Target, minor tail protein: MGASLYPPPVAAPTVVTSGLTPGAGVTVNNFQGRKINGVCSFAFDLAVTTKFNAGATAPYNLADTVIATLPSGYWPARTVTALYSTGFADGECDVTTNGEVTIRTTNTYSIEVGETIRCSGAFVL

Starting antibody Fv: VH: QVQLVQSGAEVKKPGASVKVSCKASGYTFTNFIIHWVRQAPGQGLEWVGWIFPKNGITFYAQKFRGRVTMTRDTSISTAYMELSRLRSDDTAVYYCARGRSGREYRALEYWGRGTLVTVSS VL: QAVLTQPPSVSGAPGQRVTISCTGSSSNIGADVDVHWYQQLPGTAPKLLIYGDDERPSGVPDRFSGSKSGTSASLAITGLQAEDEADYYCQSYDISLQELVFGGGTQLTVL

Co-folded model of the target and the binder:
């Protein structure tokens, strides 16, 4: 059809639920990655099997720890920030250009064995 | 100094409810989890649940779900535990206790003196 | 029934060493979950004695020590004193129940 008449249809989102690689000290409960119109979003839950200690002094941050790696095709063009929570601890993650999700901060709380880390984010590809 | 001051002893009949208070001082109330632990006469310690005063998130031991409600009032630095449909085996001393820190929140460092709740007909 | 198993009683003479065991399972101590210990003197609230398996809060003498191995933990008291006569509780977290769990308690008698 003539290019000047109307916008093309919006493509359906691509959805994946597998391919998340857990980091040390966690296992994957669930994962969803979505792509539509050049935007990627992800959400996952990790079960904690090893404690992540909060720093003893201000600003009480966790050691930078890779908690998951997103599957290929779900990586940002530049490092972006995502958020995580356990219900008690919360803070920021970095998502790198090779899909590594790294916890960077906490609200002073450690992440304990038996908790769930819920993390989500979105970025332009 | 950290202090947890609990409300006075209560005598209740079966089927009633009781609400125990725990007023905190000497620290930033919203930053620390408050646990509730009970001890029946001559018995051991039993965890009832916890509340995070910052956001009001609670978690209850399965034995008490449906009968216990934990709340807080951050304006007066006070946590509450309400237990409903009381029975005689709910007779116990009820303690509030503060988590040691965010780093070690599952360790109960500071304890109130306890509140005796007696359930009898 | 307590999730963590402790001996009901232990005894020792002044100056001696005693240990109090705390046996759990793969869903608590065996899942690399921290163990904490409390001392309860008669008629008083419990007092945190050991946290994080082996750490002492300020004011707790170094004759109290904790350790953890496998599914079990142990509290050791050296240089036993009459004032140590109390009930002792271990505590952990059970990942299957999603609850804090206590041992049944151990009554320490100083002879």
């Amino acid at each position: 059809m003539g290019a000047s008449l109307y916008p093309p249809p919006v493509a359906a989102p691509t959805v994946v639920t597998s391919g998340l690689t857990p980091g040390a000290g966690v296992t994957v409960n669930n994962f969803q990655g979505r792509k539509i119109n050049g935007v990627c979003s992800f959400a996952f839950d990790l079960a904690v099997t090893t404690k992540f200690n909060a720093g003893a002094t201000a600003p009480y941050n966790l050691a930078d720890t890779v908690i998951a790696t997103l599957p290929s095709g779900y990586w940002p063009a530049r490092t972006v920030t995502a958020l995580y929570s356990t219900g008690f601890a919360d803070g920021e993650c970095d998502v790198t250009t090779n899909g590594e999700v790294t916890i960077r901060t906490t609200n002073t709380y450690s992440i304990e064995v038996g908790e769930t880390i819920r993390c989500s984010g979105a970025f332009v590809l | 100094q950290v202090q947890l001051v609990q409300s006075g002893a209560e005598v209740k009949k079966p089927g009633a409810s009781v609400k125990v208070s725990c007023k905190a001082s000497g620290y930033t109330f919203t930053n620390f989890i408050i646990h509730w632990v009970r001890q029946a006469p001559g018995q051991g310690l039993e965890w009832v649940g916890w509340i995070f005063p910052k956001n009001g998130i609670t978690f209850y031991a399965q034995k008490f779900r449906g009968r216990v409600t934990m709340t807080r009032d951050t304006s007066i630095s006070t946590a509450y535990m309400e237990l409903s449909r009381l029975r005689s085996d709910d007779t116990a001393v009820y303690y509030c206790a503060r988590g040691r820190s965010g780093r070690e929140y599952r360790a109960l460092e500071y304890w109130g003196r306890g509140t005796l709740v007696t359930v009898s007909s | 029934q307590a999730v963590l198993t402790q001996p009901p009683s232990v005894s020792g003479a002044p100056g001696q060493r005693v240990t109090i065991s705390c046996t759990g399972s793969s869903s608590n101590i065996g899942a690399d979950v921290d163990v904490h210990w409390y001392q309860q003197l008669p008629g008083t609230a419990p007092k945190l004695l050991i946290y994080g398996d082996d750490e002492r809060p300020s004011g707790v003498p170094d004759r109290f020590s904790g350790s953890k191995s496998g599914t079990s933990a142990s509290l050791a008291i050296t240089g036993l004193q009459a004032e140590d006569e109390a009930d002792y509780y271990c505590q952990s977290y059970d990942i299957s129940l999603q609850e804090l769990v206590f041992g049944g308690g151990t009554q320490l008698t100083v002879l």

The site is mostly loop: G87 and F88, the stretch from N107 to V113, and a patch around K51 and N53. G114 and E115 lie in a strand. Binder residues carry VH or VL, and residues without a prefix belong to the target. Numbering is sequential along each chain.

Every structure and binding effect described here is a computational prediction, not a measurement. Each candidate is built on and compared with the template, the best design so far.

## Candidate 1: VH G102T + VH R103Y

In CDR-H3, VH G102 shares a backbone hydrogen bond with S110, while VH R103 bonds to K51, S110 and A54 and rests against N53. The pair is expected to hurt badly. The model cannot place the binder reliably. A bulky ring may disturb this closely bonded loop, but the two effects cannot be separated.

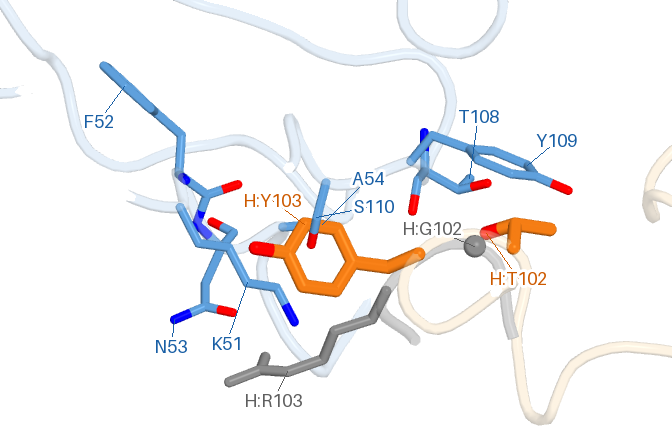
VH G102T + VH R103Y laid onto the template's pose near K51, N53, A54 and S110, with old side chains gray, new ones orange and target residues blue. In every panel, a dashed line is a polar contact in that particular model; only those that persist from model to model count as bonds in the text.

## Candidate 2: VH I57R + VH G102P

VH I57 in CDR-H2 lies against G87, and VH G102 has only its backbone bond to S110. This candidate is predicted to bind more tightly and becomes the template. VH P102 keeps the bond and adds packing with T108 and Y109, whereas VH R57 just grazes G87 and F88. Added surface and a stiffer loop may contribute, though neither replacement is tested alone.

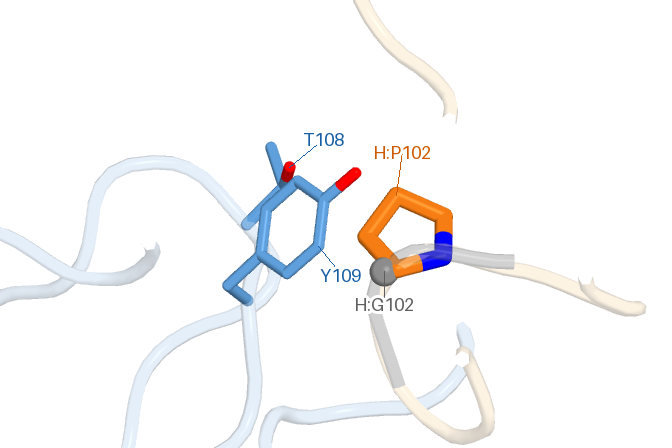
VH G102P beside T108 and Y109.

## Candidate 3: VH F52L + VH Y105F

VH F52 in CDR-H2 and VH Y105 in CDR-H3 both contact F88 and Y109. The latter also touches E112 and hydrogen-bonds to E115. The result is a large predicted loss, with no dependable binding geometry. Removing an aromatic ring, the hydroxyl that reaches E115, or both could be responsible.

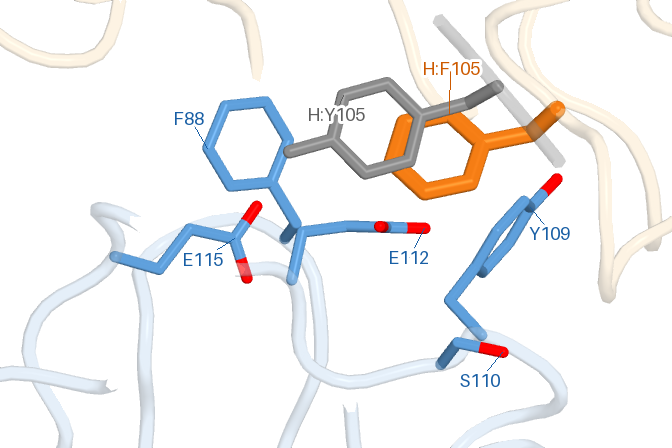
VH Y105F among F88, Y109, E112 and E115.

## Candidate 4: VH G99A

VH G99, at the base of CDR-H3, has no stable contact with the target. Alanine is predicted to be beneficial and is carried forward. It makes no stable contact either, but VH R57 now packs against G87 and VH R106 gains a salt bridge to E115. The effect seems indirect, perhaps because alanine restricts the loop's flexibility.

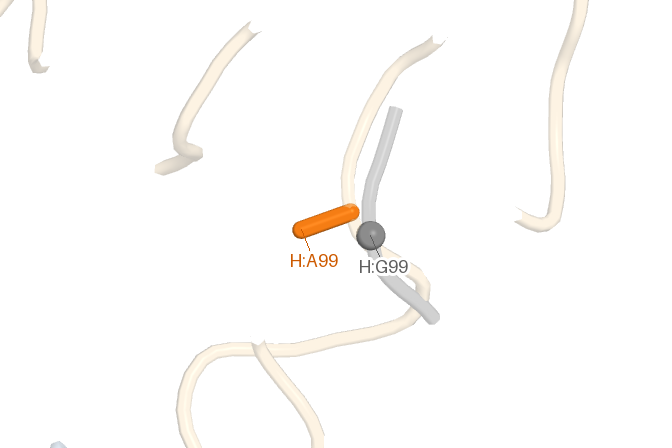
VH G99A, with no target residue near enough to draw.

## Candidate 5: VH Y105I

VH Y105 sits against F88, Y109 and E112, hydrogen-bonding to E115 and the E112 backbone. With isoleucine, the Fv is predicted to bind far more weakly. The three packing partners remain, but both hydrogen bonds go. VH R106 also loses its salt bridge to E112, and VH I33 and VH R103 lose some packing. The tyrosine probably both anchors the loop and positions its neighbors.

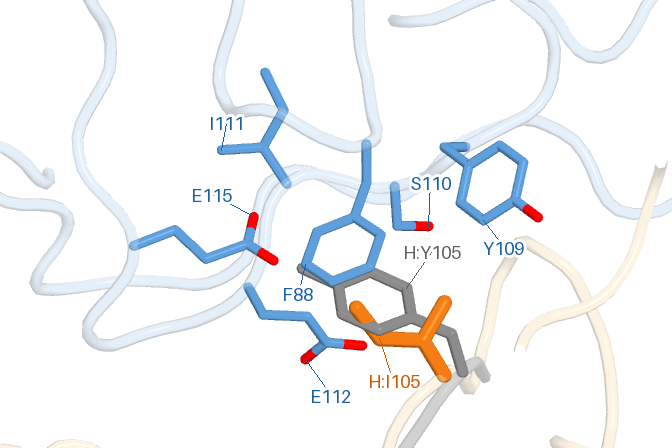
VH Y105I with F88, Y109, E112 and E115.

## Candidate 6: VH E104Q + VH Y105S

VH E104 in CDR-H3 forms a salt bridge with K51, and VH Y105 spans F88, Y109, E112 and E115. Replacing both is expected to hurt. Glutamine holds K51 by a hydrogen bond, and serine packs only against Y109. VH R106 loses both salt bridges, and VH R57 its packing with G87. Lost charge pairing and lost ring surface may each contribute.

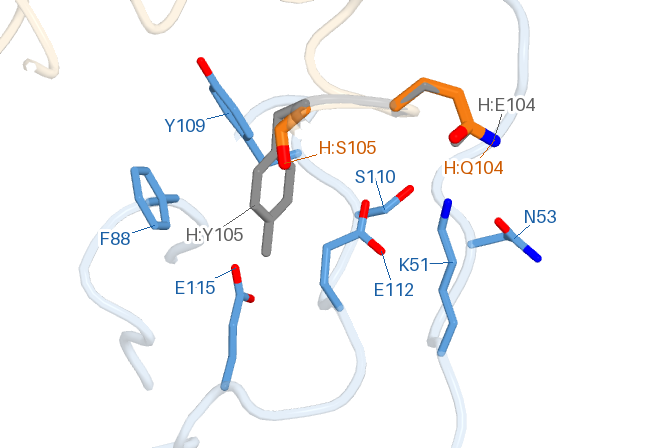
VH E104Q + VH Y105S near K51, F88, Y109, E112 and E115.

## Candidate 7: VL Y93E

VL Y93 in CDR-L3 only brushes V113 and G114. Glutamate is predicted to be strongly deleterious. No reliable complex emerges, and such faint contacts do not explain why. The ring may support the surrounding loops, or the acidic E112 and E115 may disfavor another negative charge.

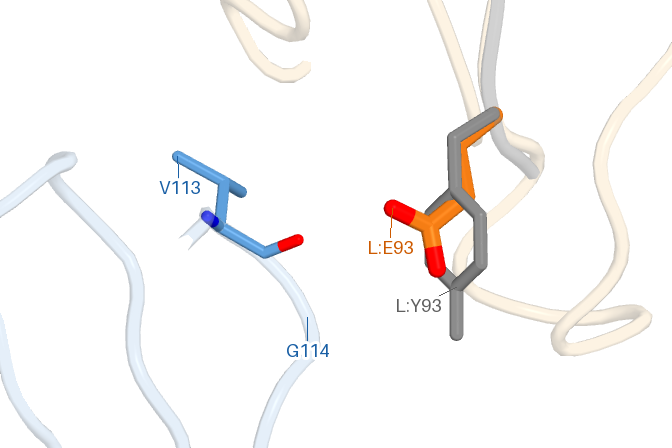
VL Y93E laid onto the template's pose by V113 and G114.

## Candidate 8: VH E104S

VH E104 pairs with K51 but also lies near the like-charged E112. Serine brings a predicted loss. It scarcely reaches either residue, VH R103 loses its packing with N53, and VH R106 its salt bridge to E115. Attraction to K51 apparently outweighs any repulsion from E112.

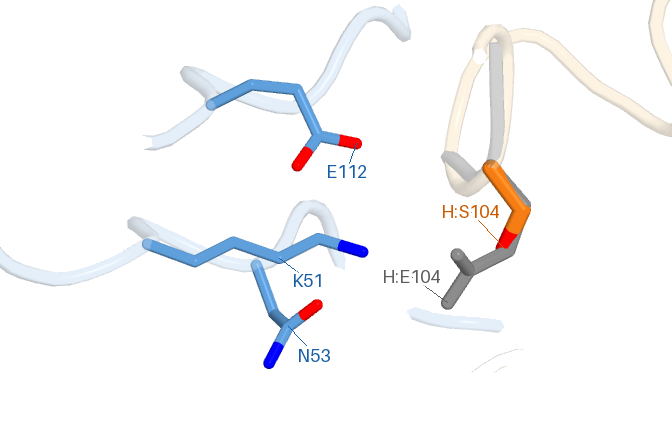
VH E104S beside K51, N53 and E112.

## Candidate 9: VH N55V + VH R106E

VH N55 in CDR-H2 skims G87. VH R106 in CDR-H3 forms salt bridges with E112 and E115 and bonds to the V113 backbone. This candidate is predicted to bind much more weakly, and its placement is uncertain. Reversing a charge beside two glutamates is a plausible cause, although VH N55V may share the blame.

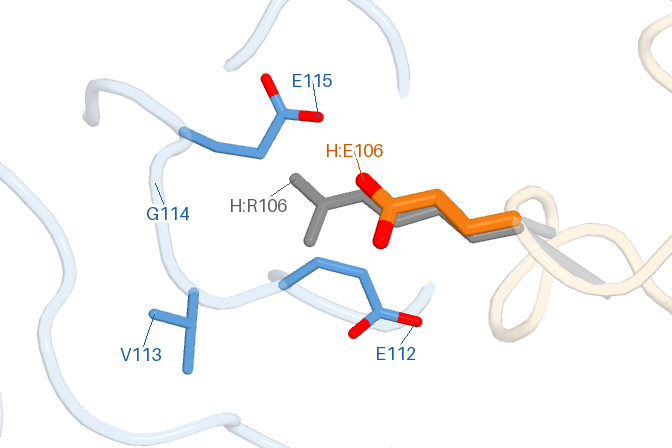
VH R106E laid onto the template's pose along E112, V113, G114 and E115.

## Candidate 10: VH P102I

VH P102 rests on T108 and Y109 and keeps the backbone bond to S110. Isoleucine is expected to hurt severely. There is no trustworthy structure to inspect, but the larger hydrophobic side chain may not fit where the two backbones meet.

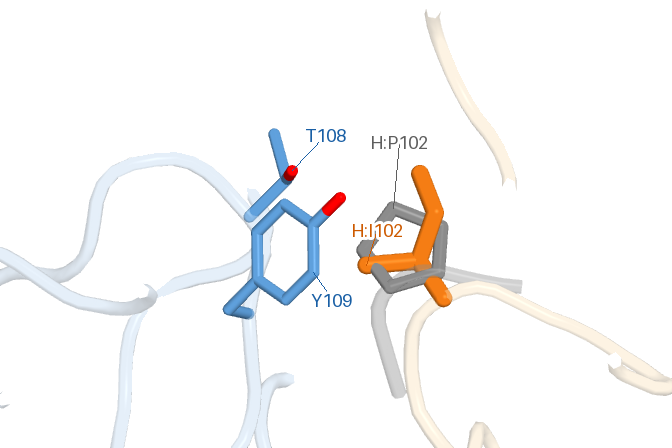
VH P102I next to T108 and Y109.

## Candidate 11: VH P102T + VL D32G

VH P102 contacts T108, Y109 and S110, while VL D32 in CDR-L1 lightly touches V113. Together the replacements give a predicted gain, and both enter the template. Threonine keeps proline's contacts and adds hydrogen bonds to the side chain and backbone of T108. VL G32 stays marginal, and VH I33, VH R57 and VH R103 shed some packing.

The new bonds may explain the gain, but so may removing an acid near an acidic target loop. Since threonine is accommodated here, VH R103Y becomes the likelier culprit in candidate 1, though the backgrounds differ.

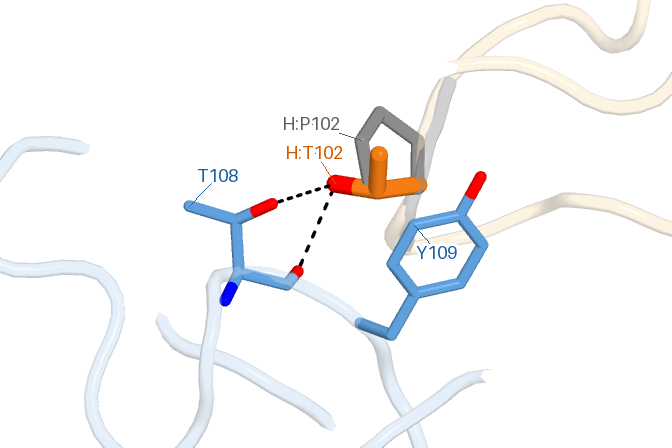
VH P102T alongside T108 and Y109.

## Candidate 12: VH F52W

VH F52 lies against F88 and Y109. Tryptophan is predicted to be neutral, so the template stands. The larger ring keeps both partners, while VH Y105 loses its bond to the E112 backbone. Phenylalanine seems to supply enough aromatic surface already.

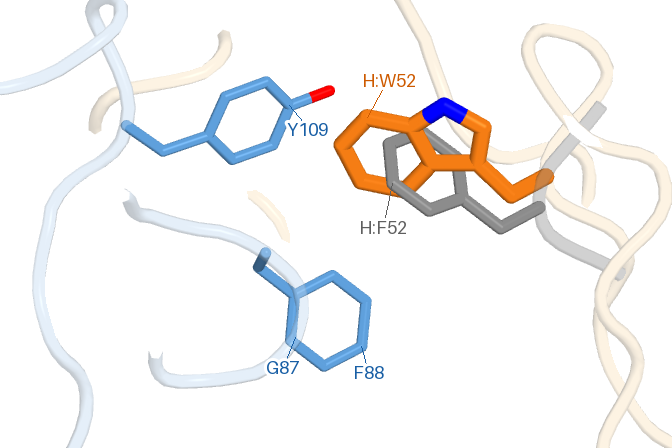
VH F52W with G87, F88 and Y109.

## Candidate 13: VH R103N + VL D34S

VH R103 bonds through its backbone to K51 and S110 and also contacts A54 and A56. VL D34 in CDR-L1 forms a salt bridge with K51, close to E112. Predicted binding hardly changes, and the pair is not kept. Asparagine preserves the hydrogen bonds and adds one to N53, but gives up A56. Serine has no lasting contact, and VH F52 loses its packing with F88. The backbone bonds may matter more than the arginine's charge, or gains and losses may cancel.

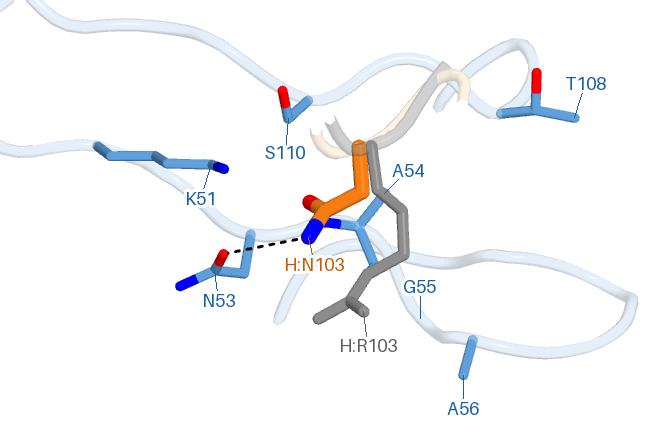
VH R103N among K51, N53, A54, A56 and S110.

## Candidate 14: VH W50Y + VL I95V

VH W50 in CDR-H2 meets F88, and VL I95 in CDR-L3 covers G114. These replacements are expected neither to help nor to hurt, leaving the template unchanged. Both contacts persist, probably because each smaller side chain keeps the character of the original, one aromatic and one aliphatic.

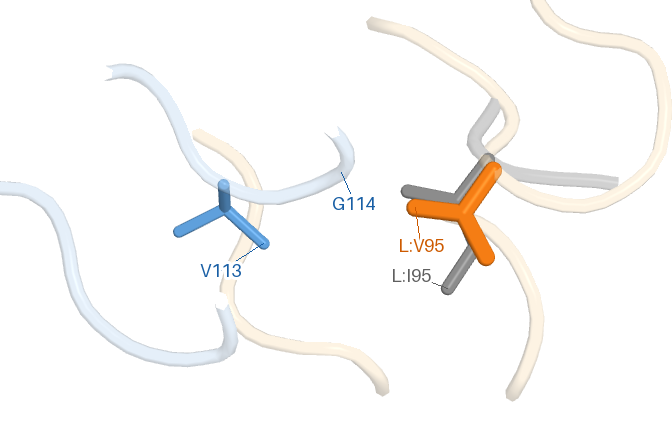
VL I95V beside V113 and G114.

## Candidate 15: VH F32Y + VH E104K

VH F32 in CDR-H1 grazes Y109, and VH E104 pairs with K51. A large predicted loss follows. VH Y32 remains peripheral, while VH K104 puts a positive charge beside K51. Trading a salt bridge for repulsion is the likely cause, consistent with candidate 8, although the lysine is not tested alone.

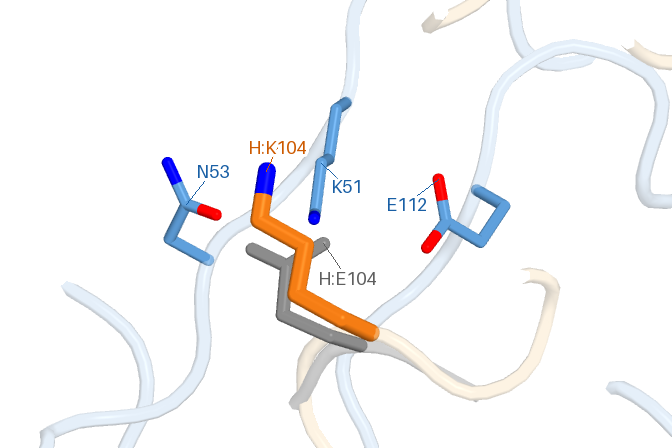
VH E104K near K51, N53 and E112.

## Candidate 16: VH R106Y

VH R106 lies along E112, bonds to the V113 backbone and forms a salt bridge with E115. The tyrosine variant is predicted to bind far more weakly. It still contacts E112 and hydrogen-bonds to E115, and VH Y105 gains contacts with S110. These apparently cannot make up for the missing positive charge and the bond to V113.

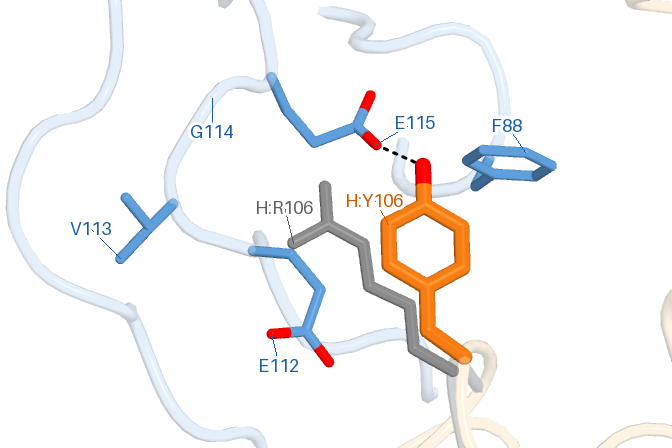
VH R106Y with F88, E112, V113 and E115.

## Candidate 17: VL I95E

VL I95 rests against G114. Glutamate here is predicted to be highly deleterious, and the model finds no convincing arrangement. Glycine exposes a flat stretch of backbone that seems to suit isoleucine or valine, whereas a carboxylate would have to shed water there, one residue from E115.

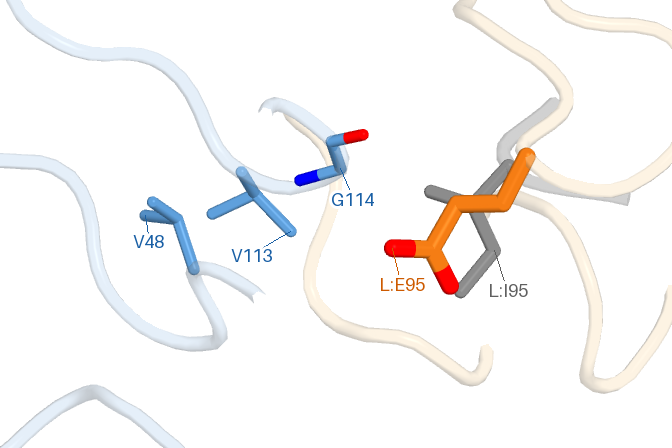
VL I95E near V48, V113 and G114.

## The resulting design

The best design overall is candidate 11: VH: QVQLVQSGAEVKKPGASVKVSCKASGYTFTNFIIHWVRQAPGQGLEWVGWIFPKNGRTFYAQKFRGRVTMTRDTSISTAYMELSRLRSDDTAVYYCARARSTREYRALEYWGRGTLVTVSS VL: QAVLTQPPSVSGAPGQRVTISCTGSSSNIGAGVDVHWYQQLPGTAPKLLIYGDDERPSGVPDRFSGSKSGTSASLAITGLQAEDEADYYCQSYDISLQELVFGGGTQLTVL

It differs from the starting Fv by VH I57R + VH G99A + VH G102T + VL D32G. It is predicted to bind much more tightly than the start, and its interface is modelled with confidence.

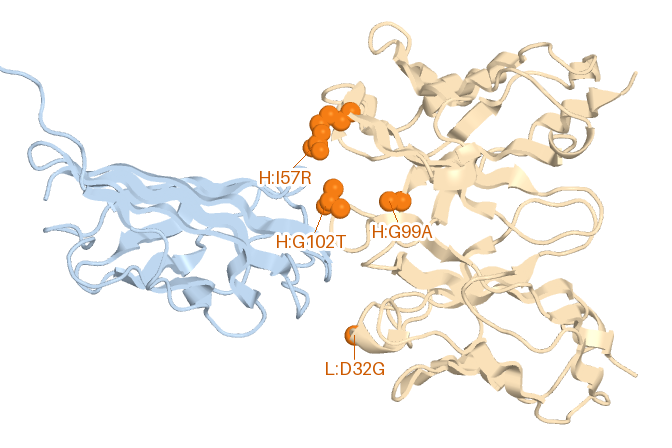
The whole final complex, with the target pale blue, the binder pale orange and side chains that differ from the start as orange spheres.

## What this target wants

The predictions favor an interface carried by CDR-H3. At VH 102 they prefer a compact residue that packs against T108 and Y109 while keeping the backbone bond to S110, with threonine also bonding to T108. They favor an acid at VH 104 facing K51, tyrosine at VH 105 linking F88 and Y109 to E115, and arginine at VH 106 beside E112 and E115. VH 103 appears to accept arginine or asparagine, and alanine at VH 99 is expected to help indirectly.

Around this core, the predictions favor aromatic rings at VH 50 and VH 52 against F88, an aliphatic side chain at VL 95 over G114, and keeping VL Y93. They disfavor isoleucine at VH 102, replacing VH Y105, removing or reversing the charge at VH 104 or VH 106, and glutamate at VL 93 or VL 95.